Designing a minibinder against a Bordetella pertussis stress-induced protein

The surface this binder covers is a patch of beta sheet, bordered by the target's N-terminal strand on one side and a strand from much later in its chain on the other. The target is the Various environmental stresses-induced protein of Bordetella pertussis, possibly a single domain of it. All structures and binding effects here are computed predictions, and none is a lab measurement.

Target sequence: MFQHFELGQLPVSPWRNGGGATREVARHPQGAAADGFEWRVSVADIGADGPFSAYPGIDRSITLLEGAGVRMHSADGTLDHLLDVALRPFAFAGEHAIDATLLGGPSRDFNVMTRRGRWRAEARVLHGQAVLAPAPAWCGAPRPAPSTPRRWAARAD

Starting binder sequence: MKKYKYLLVRIHRPDDDDDDDDDVVPFFMVGIRPDGKEIIFVNEAENVDVDDEEEIEEIIEEFLEYAESIL

The 71-residue binder has three strands and a helix. Its first strand pairs with target R120 to L126, its third pairs with target Q3 to L7, and its second covers the hydrophobic surface between them. The helix lies against target F2 and H4. Mutations always refer to the binder, and the starting design is the first running best.

Trial 1. Introduce I11V and F63P and what you get is a large predicted decline in binding. On the first strand, I11 nestles against target W39, V112 and W119, and the shorter valine misses V112. P63 still touches target F2, but proline tends to disrupt helices, and the binder shifts. Either mutation could be responsible.

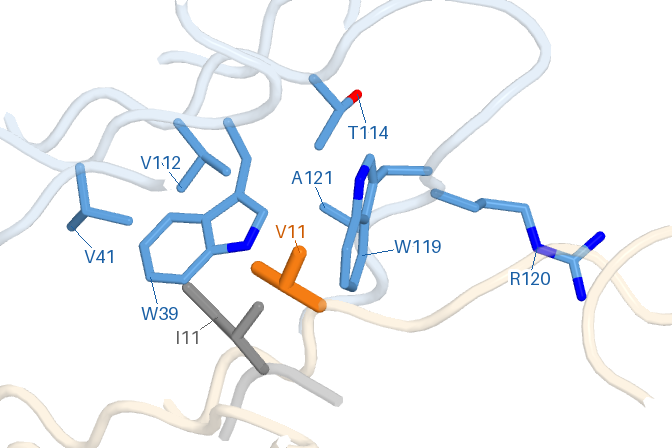
I11V near target W39, V112 and W119, with the old side chain gray, the new one orange and target residues blue. Only one of the repeated predictions is pictured each time, with dashes for its possible hydrogen bonds; only those that persist from model to model count as bonds in the text.

Trial 2. On the matter of K5Y and I11S, predicted binding suffers badly. Tyrosine at the start of the first strand adds contact with target L87 and V125, but serine keeps only target W119, and the pose moves. A small polar group probably leaves that hydrophobic site underfilled.

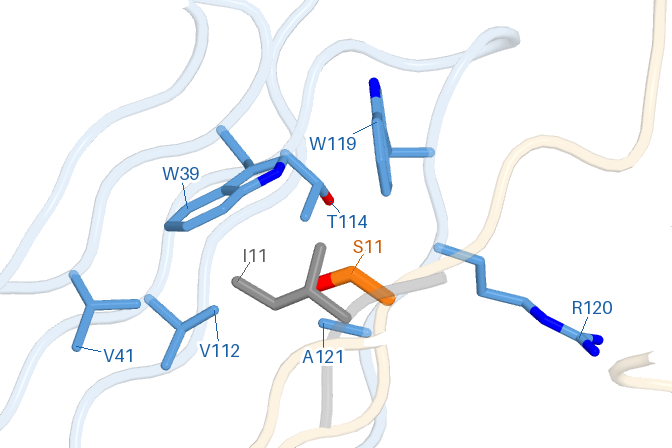
I11S beside target W39, V112 and W119.

Trial 3. Against the target, the L7E, R13N, I60A, Y66H form is predicted to perform far worse than the running best. E7 hydrogen bonds to target T63 but puts a charge against target F110, which is likely costly. N13 loses a hydrogen bond to the target R118 backbone. On the helix, A60 lets go of target W138, and H66 loses the tyrosine's hold on target F2, Q3 and H4.

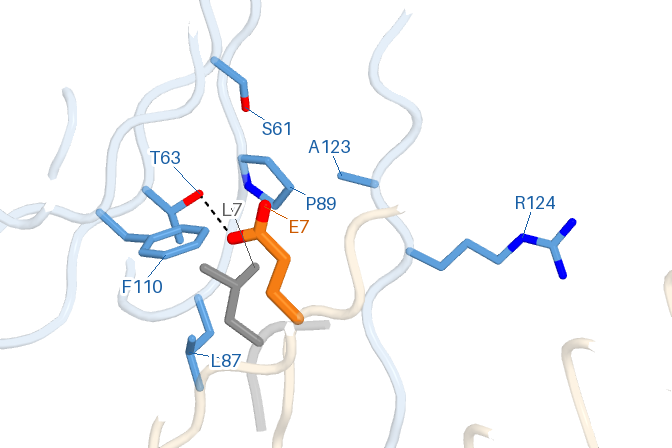
L7E among target T63, P89, F110 and A123.

Trial 4. Status of V42H and E62M: predicted affinity about level with the running best. On the third strand, histidine trades contact with target F5 for an extra hydrogen bond to target Q3, while M62 on the helix settles against target F2. The gains and losses may cancel, and neither mutation is kept.

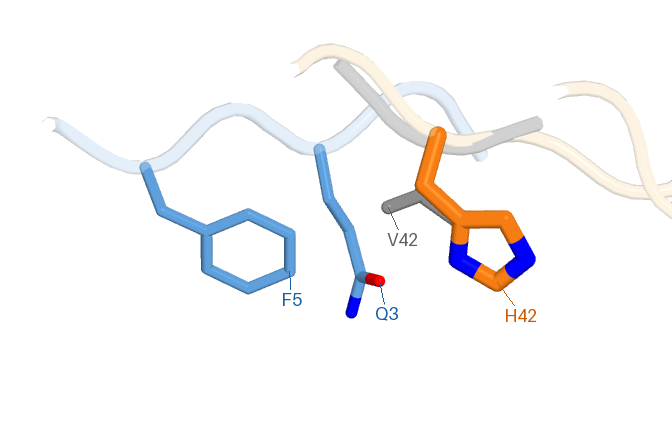
V42H next to target Q3 and F5.

Trial 5. Introduce Y6M, L8I, R10M and E38D and the prediction is a decline in binding. The first strand keeps its backbone pairing, but uncharged M10 gives up the salt bridge to target E122. On the third strand, D38 still bridges to target R108 and remains near the like charge of target E66. The lost bridge may matter, though binder I11 and F28 also lose some packing.

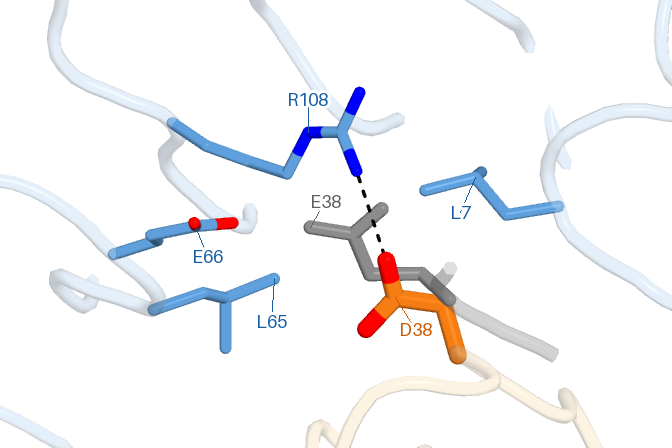
E38D near target L7, E66 and R108.

Trial 6. With K3E, R13Y, I39K and E53Y, modelled binding suffers heavily. Positions 3 and 53 hardly meet the target, and Y13 loses the hydrogen bond to target R118. K39 gains a salt bridge to target E6 but leaves target H4. Binder R33 loses its own bridge to that glutamate, and E38 unpairs from target L7, suggesting a loosened third strand.

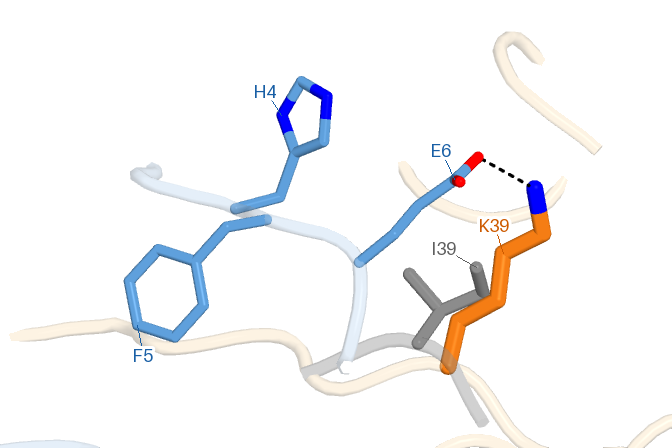
I39K alongside target H4, F5 and E6.

Trial 7. The P14E, V30H, E38I, I40K form is expected to perform worse than the running best. Loop residue E14 gains a backbone bond to target R118, but H30 on the second strand leaves target L65 and F110. The third strand slips by two residues, so I38 pairs with target F5 and K40 with target Q3. Polar residues at the hydrophobic positions 30 and 40 plausibly drive the slip.

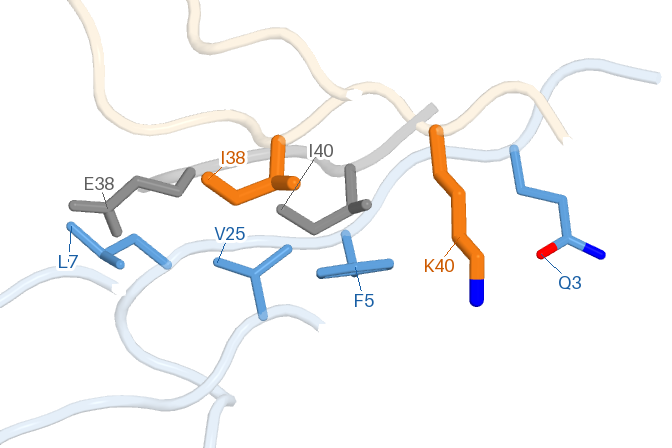
E38I and I40K near target Q3, F5, L7 and V25, with the old binder laid onto the new pose.

Trial 8. Status of I11E and F28L: predicted affinity greatly diminished versus the running best. No reliable pose emerges, so the new contacts are unknown. In the running best, I11 and second-strand F28 both lean on target W39, and F28 also covers target V25, A26 and V41. Adding a charge while shrinking its neighbor probably spoils this cluster.

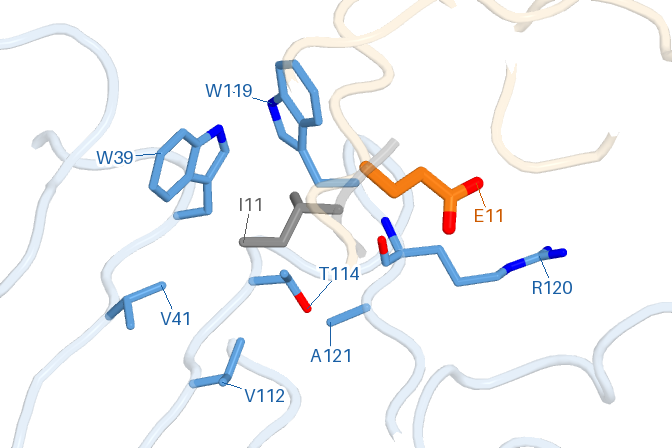
I11E near target W39, V112 and W119, with the variant laid onto the earlier design's pose.

Trial 9. Introduce L7I, F41N, V42A and L64Y and you get a steep drop in predicted binding. I7 exchanges target F110 for L87, N41 only grazes target H4, and A42 loses target F5. Position 64 on the helix is marginal either way. The binder shifts, perhaps because packing thins on both edge strands together.

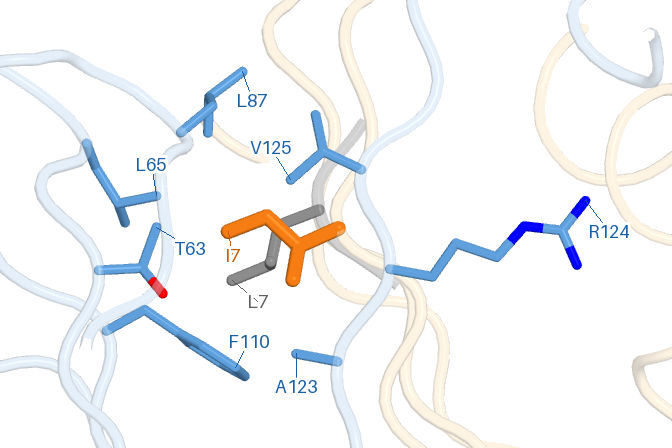
L7I among target T63, L87 and F110.

Trial 10. On the matter of R10K and H12N, predicted binding improves. Both first-strand positions keep their backbone bonds, and lysine preserves the salt bridge to target E122. Asparagine actually gives up the histidine's packing on target R120 and its hydrogen bond to E122, so the contacts don't explain the gain. Both mutations go into the new running best.

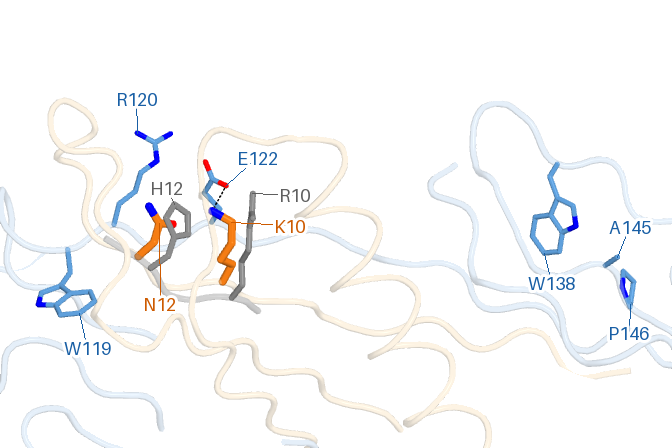
R10K and H12N near target R120, E122 and W138.

Trial 11. Against the target, the N12Y, E38Q, F63M, I70L form is predicted to perform worse than the running best. Y12 adds contacts with target R120 and E122. Q38 replaces the salt bridge to target R108 with hydrogen bonds to it and to target E66, and the helix substitutions still touch target F2 and H4. Little here accounts for the decline.

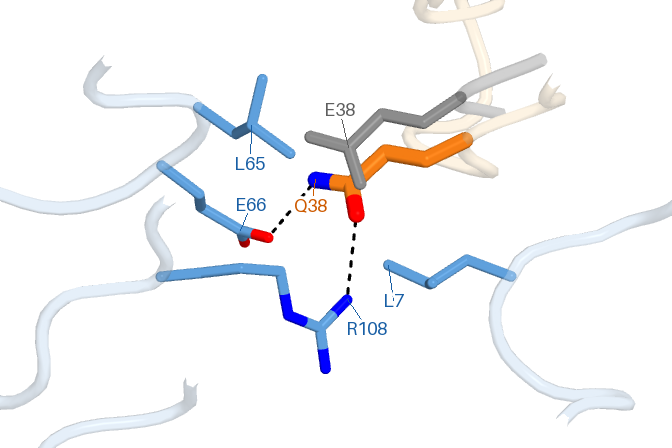
E38Q beside target L7, E66 and R108.

Trial 12. Status of L7N, D23E, F41H and F63S: computed affinity far below the running best. The model cannot place this binder with confidence. Position 23 had no stable contact, but the other mutations put polar groups where hydrophobic ones met target F110, H4 and F2, which is the likelier cause.

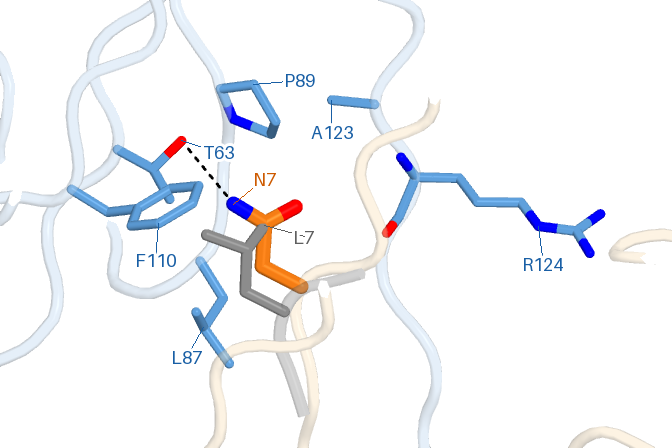
L7N with target T63, P89 and F110.

Trial 13. Introduce P26M and F63L and what you get is essentially no shift in predicted binding. M26 on the second strand rests on target W39 as proline did, and L63 keeps target F2. Both sites seem to accept another hydrophobic residue. The running best stays as it is.

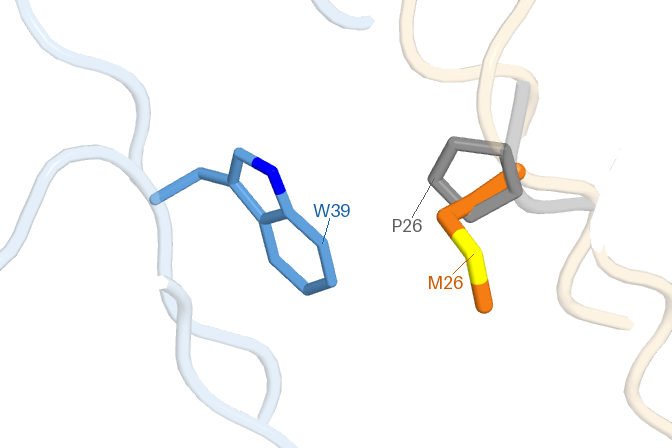
P26M against target W39, with the old binder laid onto the new pose.

Trial 14. As for N12E and P14Y, predicted binding suffers severely. Y14 spreads along target G117 to R120 and adds a backbone bond to R118. E12 forms a salt bridge with target R120 but also sits near target E122. Repulsion there, or the tyrosine's bulk, might outweigh the new contacts, but the trial can't separate them.

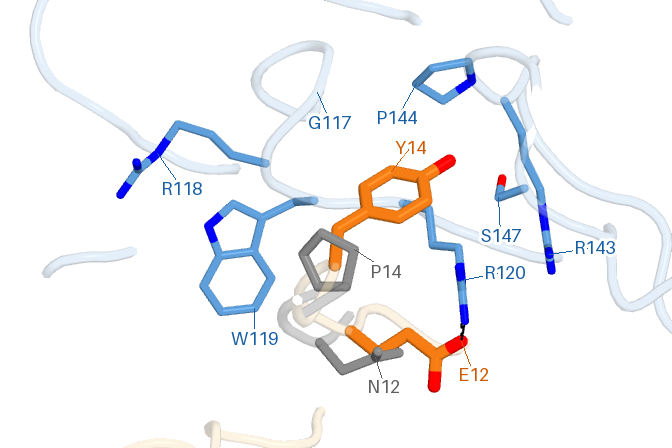
P14Y and N12E near target G117, R118, W119 and R120, with the old binder laid onto the new pose.

Trial 15. The R13Y, E62Y, L64I, Y66H form is expected to perform much worse than the running best. Y13 stays on target W119, while Y62 and I64 pick up target F2 and A130. H66 holds target H4 but loses F2 and Q3. The pose moves and binder E38 unpairs from target L7, so the reworked helix may sit less well.

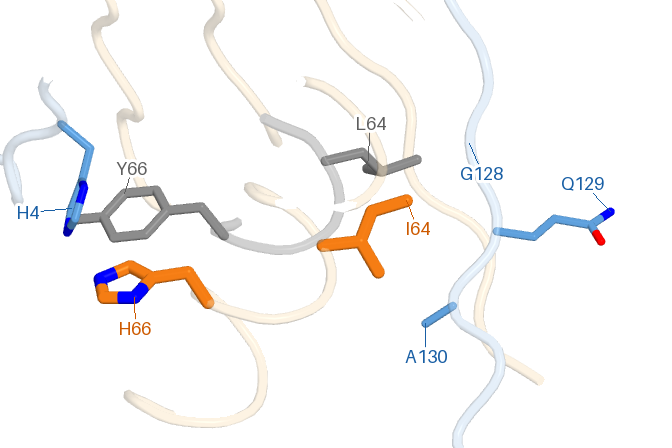
Y66H and L64I near target H4 and A130, with the old binder laid onto the new pose.

Trial 16. Status of L8K and R33K: predicted affinity sharply diminished. Position 33 only brushes target E6 before and after. L8 lay against target R124 and L126, whereas lysine keeps L126 but sets a positive charge beside R124, and binder E57 loses its salt bridge to that arginine. This makes L8K the likelier cause.

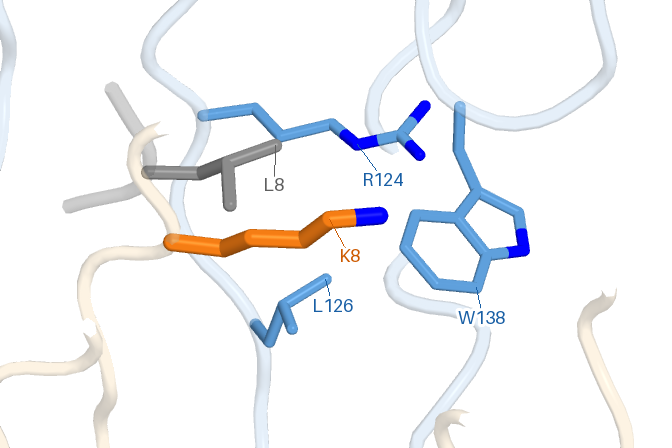
L8K near target R124, L126 and W138.

Trial 17. Introduce F28M, M29I, E62K and E65R and the result is a large predicted decline in binding. Positions 29 and 65 have little or no target contact, and K62 touches target F2. M28 keeps target W39 but loses V25, A26 and V41, suggesting that a flexible chain can't cover this patch as the ring does.

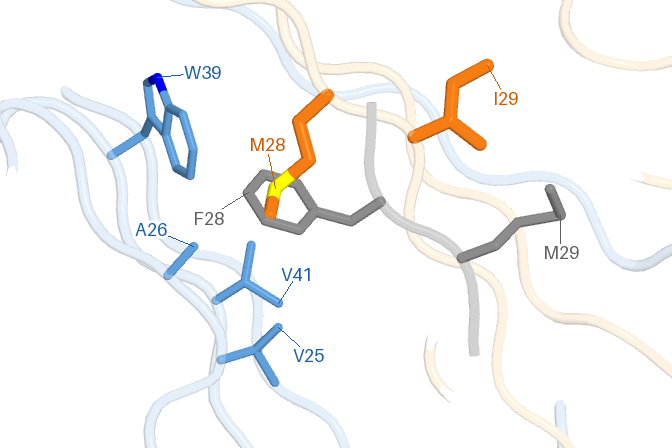
F28M and M29I near target V25, A26, W39 and V41, with the old binder laid onto the new pose.

Trial 18. On the matter of V30L, K37N, E38D and V42L, modelled binding suffers greatly. L30 retains target L65 and F110, but the third strand loses its anchors as the pose shifts. N37 drops the salt bridge to target E6, D38 has no lasting contact, and L42 no longer pairs with target Q3. D38 stayed paired in trial 5, so it probably isn't the whole cause.

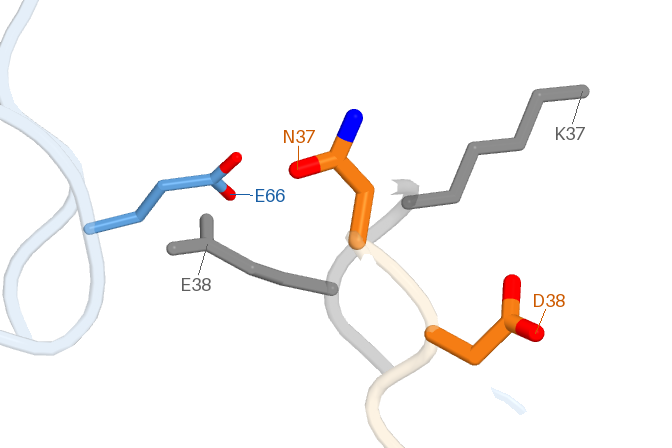
E38D and K37N near target E66, with the old binder laid onto the new pose.

Trial 19. Against the target, the R13P, P14V, P26M, E38I form is predicted to perform better than the running best. P13 keeps target W119 while removing a positive charge near target R118. V14 lies along target G117 to R120 and bonds to the R118 backbone, and M26 stays on target W39. I38 gives up the salt bridge to target R108, but escapes the like charge of target E66 and adds contact with target L65. Charge relief and better packing may both help, though no mutation is isolated. All four are kept.

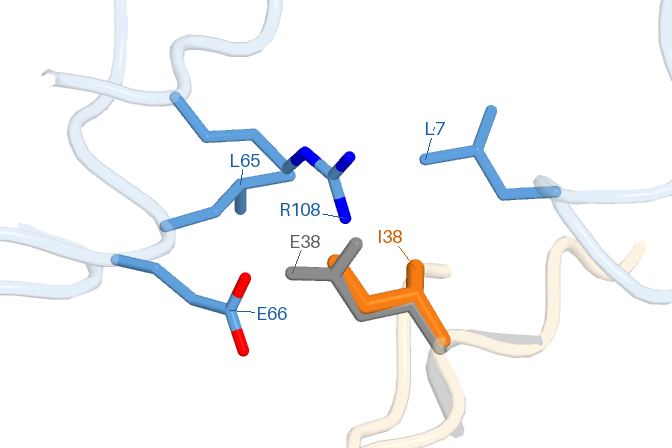
E38I among target L7, L65, E66 and R108, with the old binder laid onto the new pose.

That design is the best overall. It carries R10K, H12N, R13P, P14V, P26M and E38I, has a confidently modelled interface, and is predicted to bind better than the start.

Final binder sequence: MKKYKYLLVKINPVDDDDDDDDDVVMFFMVGIRPDGKIIIFVNEAENVDVDDEEEIEEIIEEFLEYAESIL

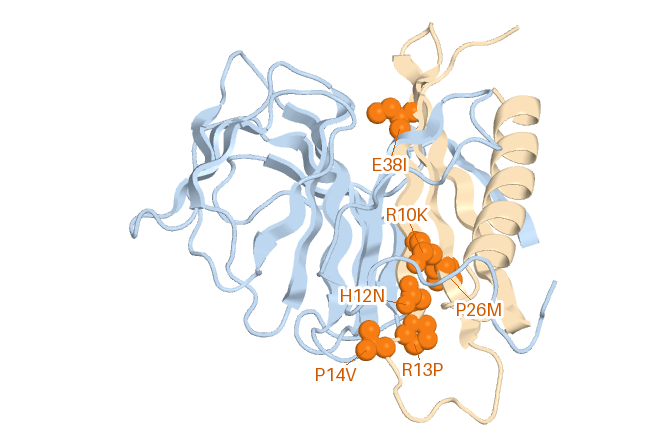
The whole final complex, with the target pale blue, the binder pale orange and side chains that differ from the start as orange spheres.

For this target, the predictions favor a binder that pairs in register with both bordering strands and fills the space between with hydrophobic side chains. That means binder L7 and V30 on target F110, I11 on target W39, V112 and W119, an aromatic F28 over target V25, A26 and V41, and I40 on target F5. On the helix, they favor Y66 at target H4 and a sizable hydrophobic residue at 63 against target F2.

At the rim, the favored combination is lysine at binder 10 facing target E122, a modest neutral residue at 12, proline and valine at 13 and 14, and isoleucine at 38. Since mutations came in groups, these preferences are inferences. The predictions argue against polar or smaller residues in the hydrophobic center, proline in the helix, a positive charge beside target R124, and an acid at binder 12 beside target E122.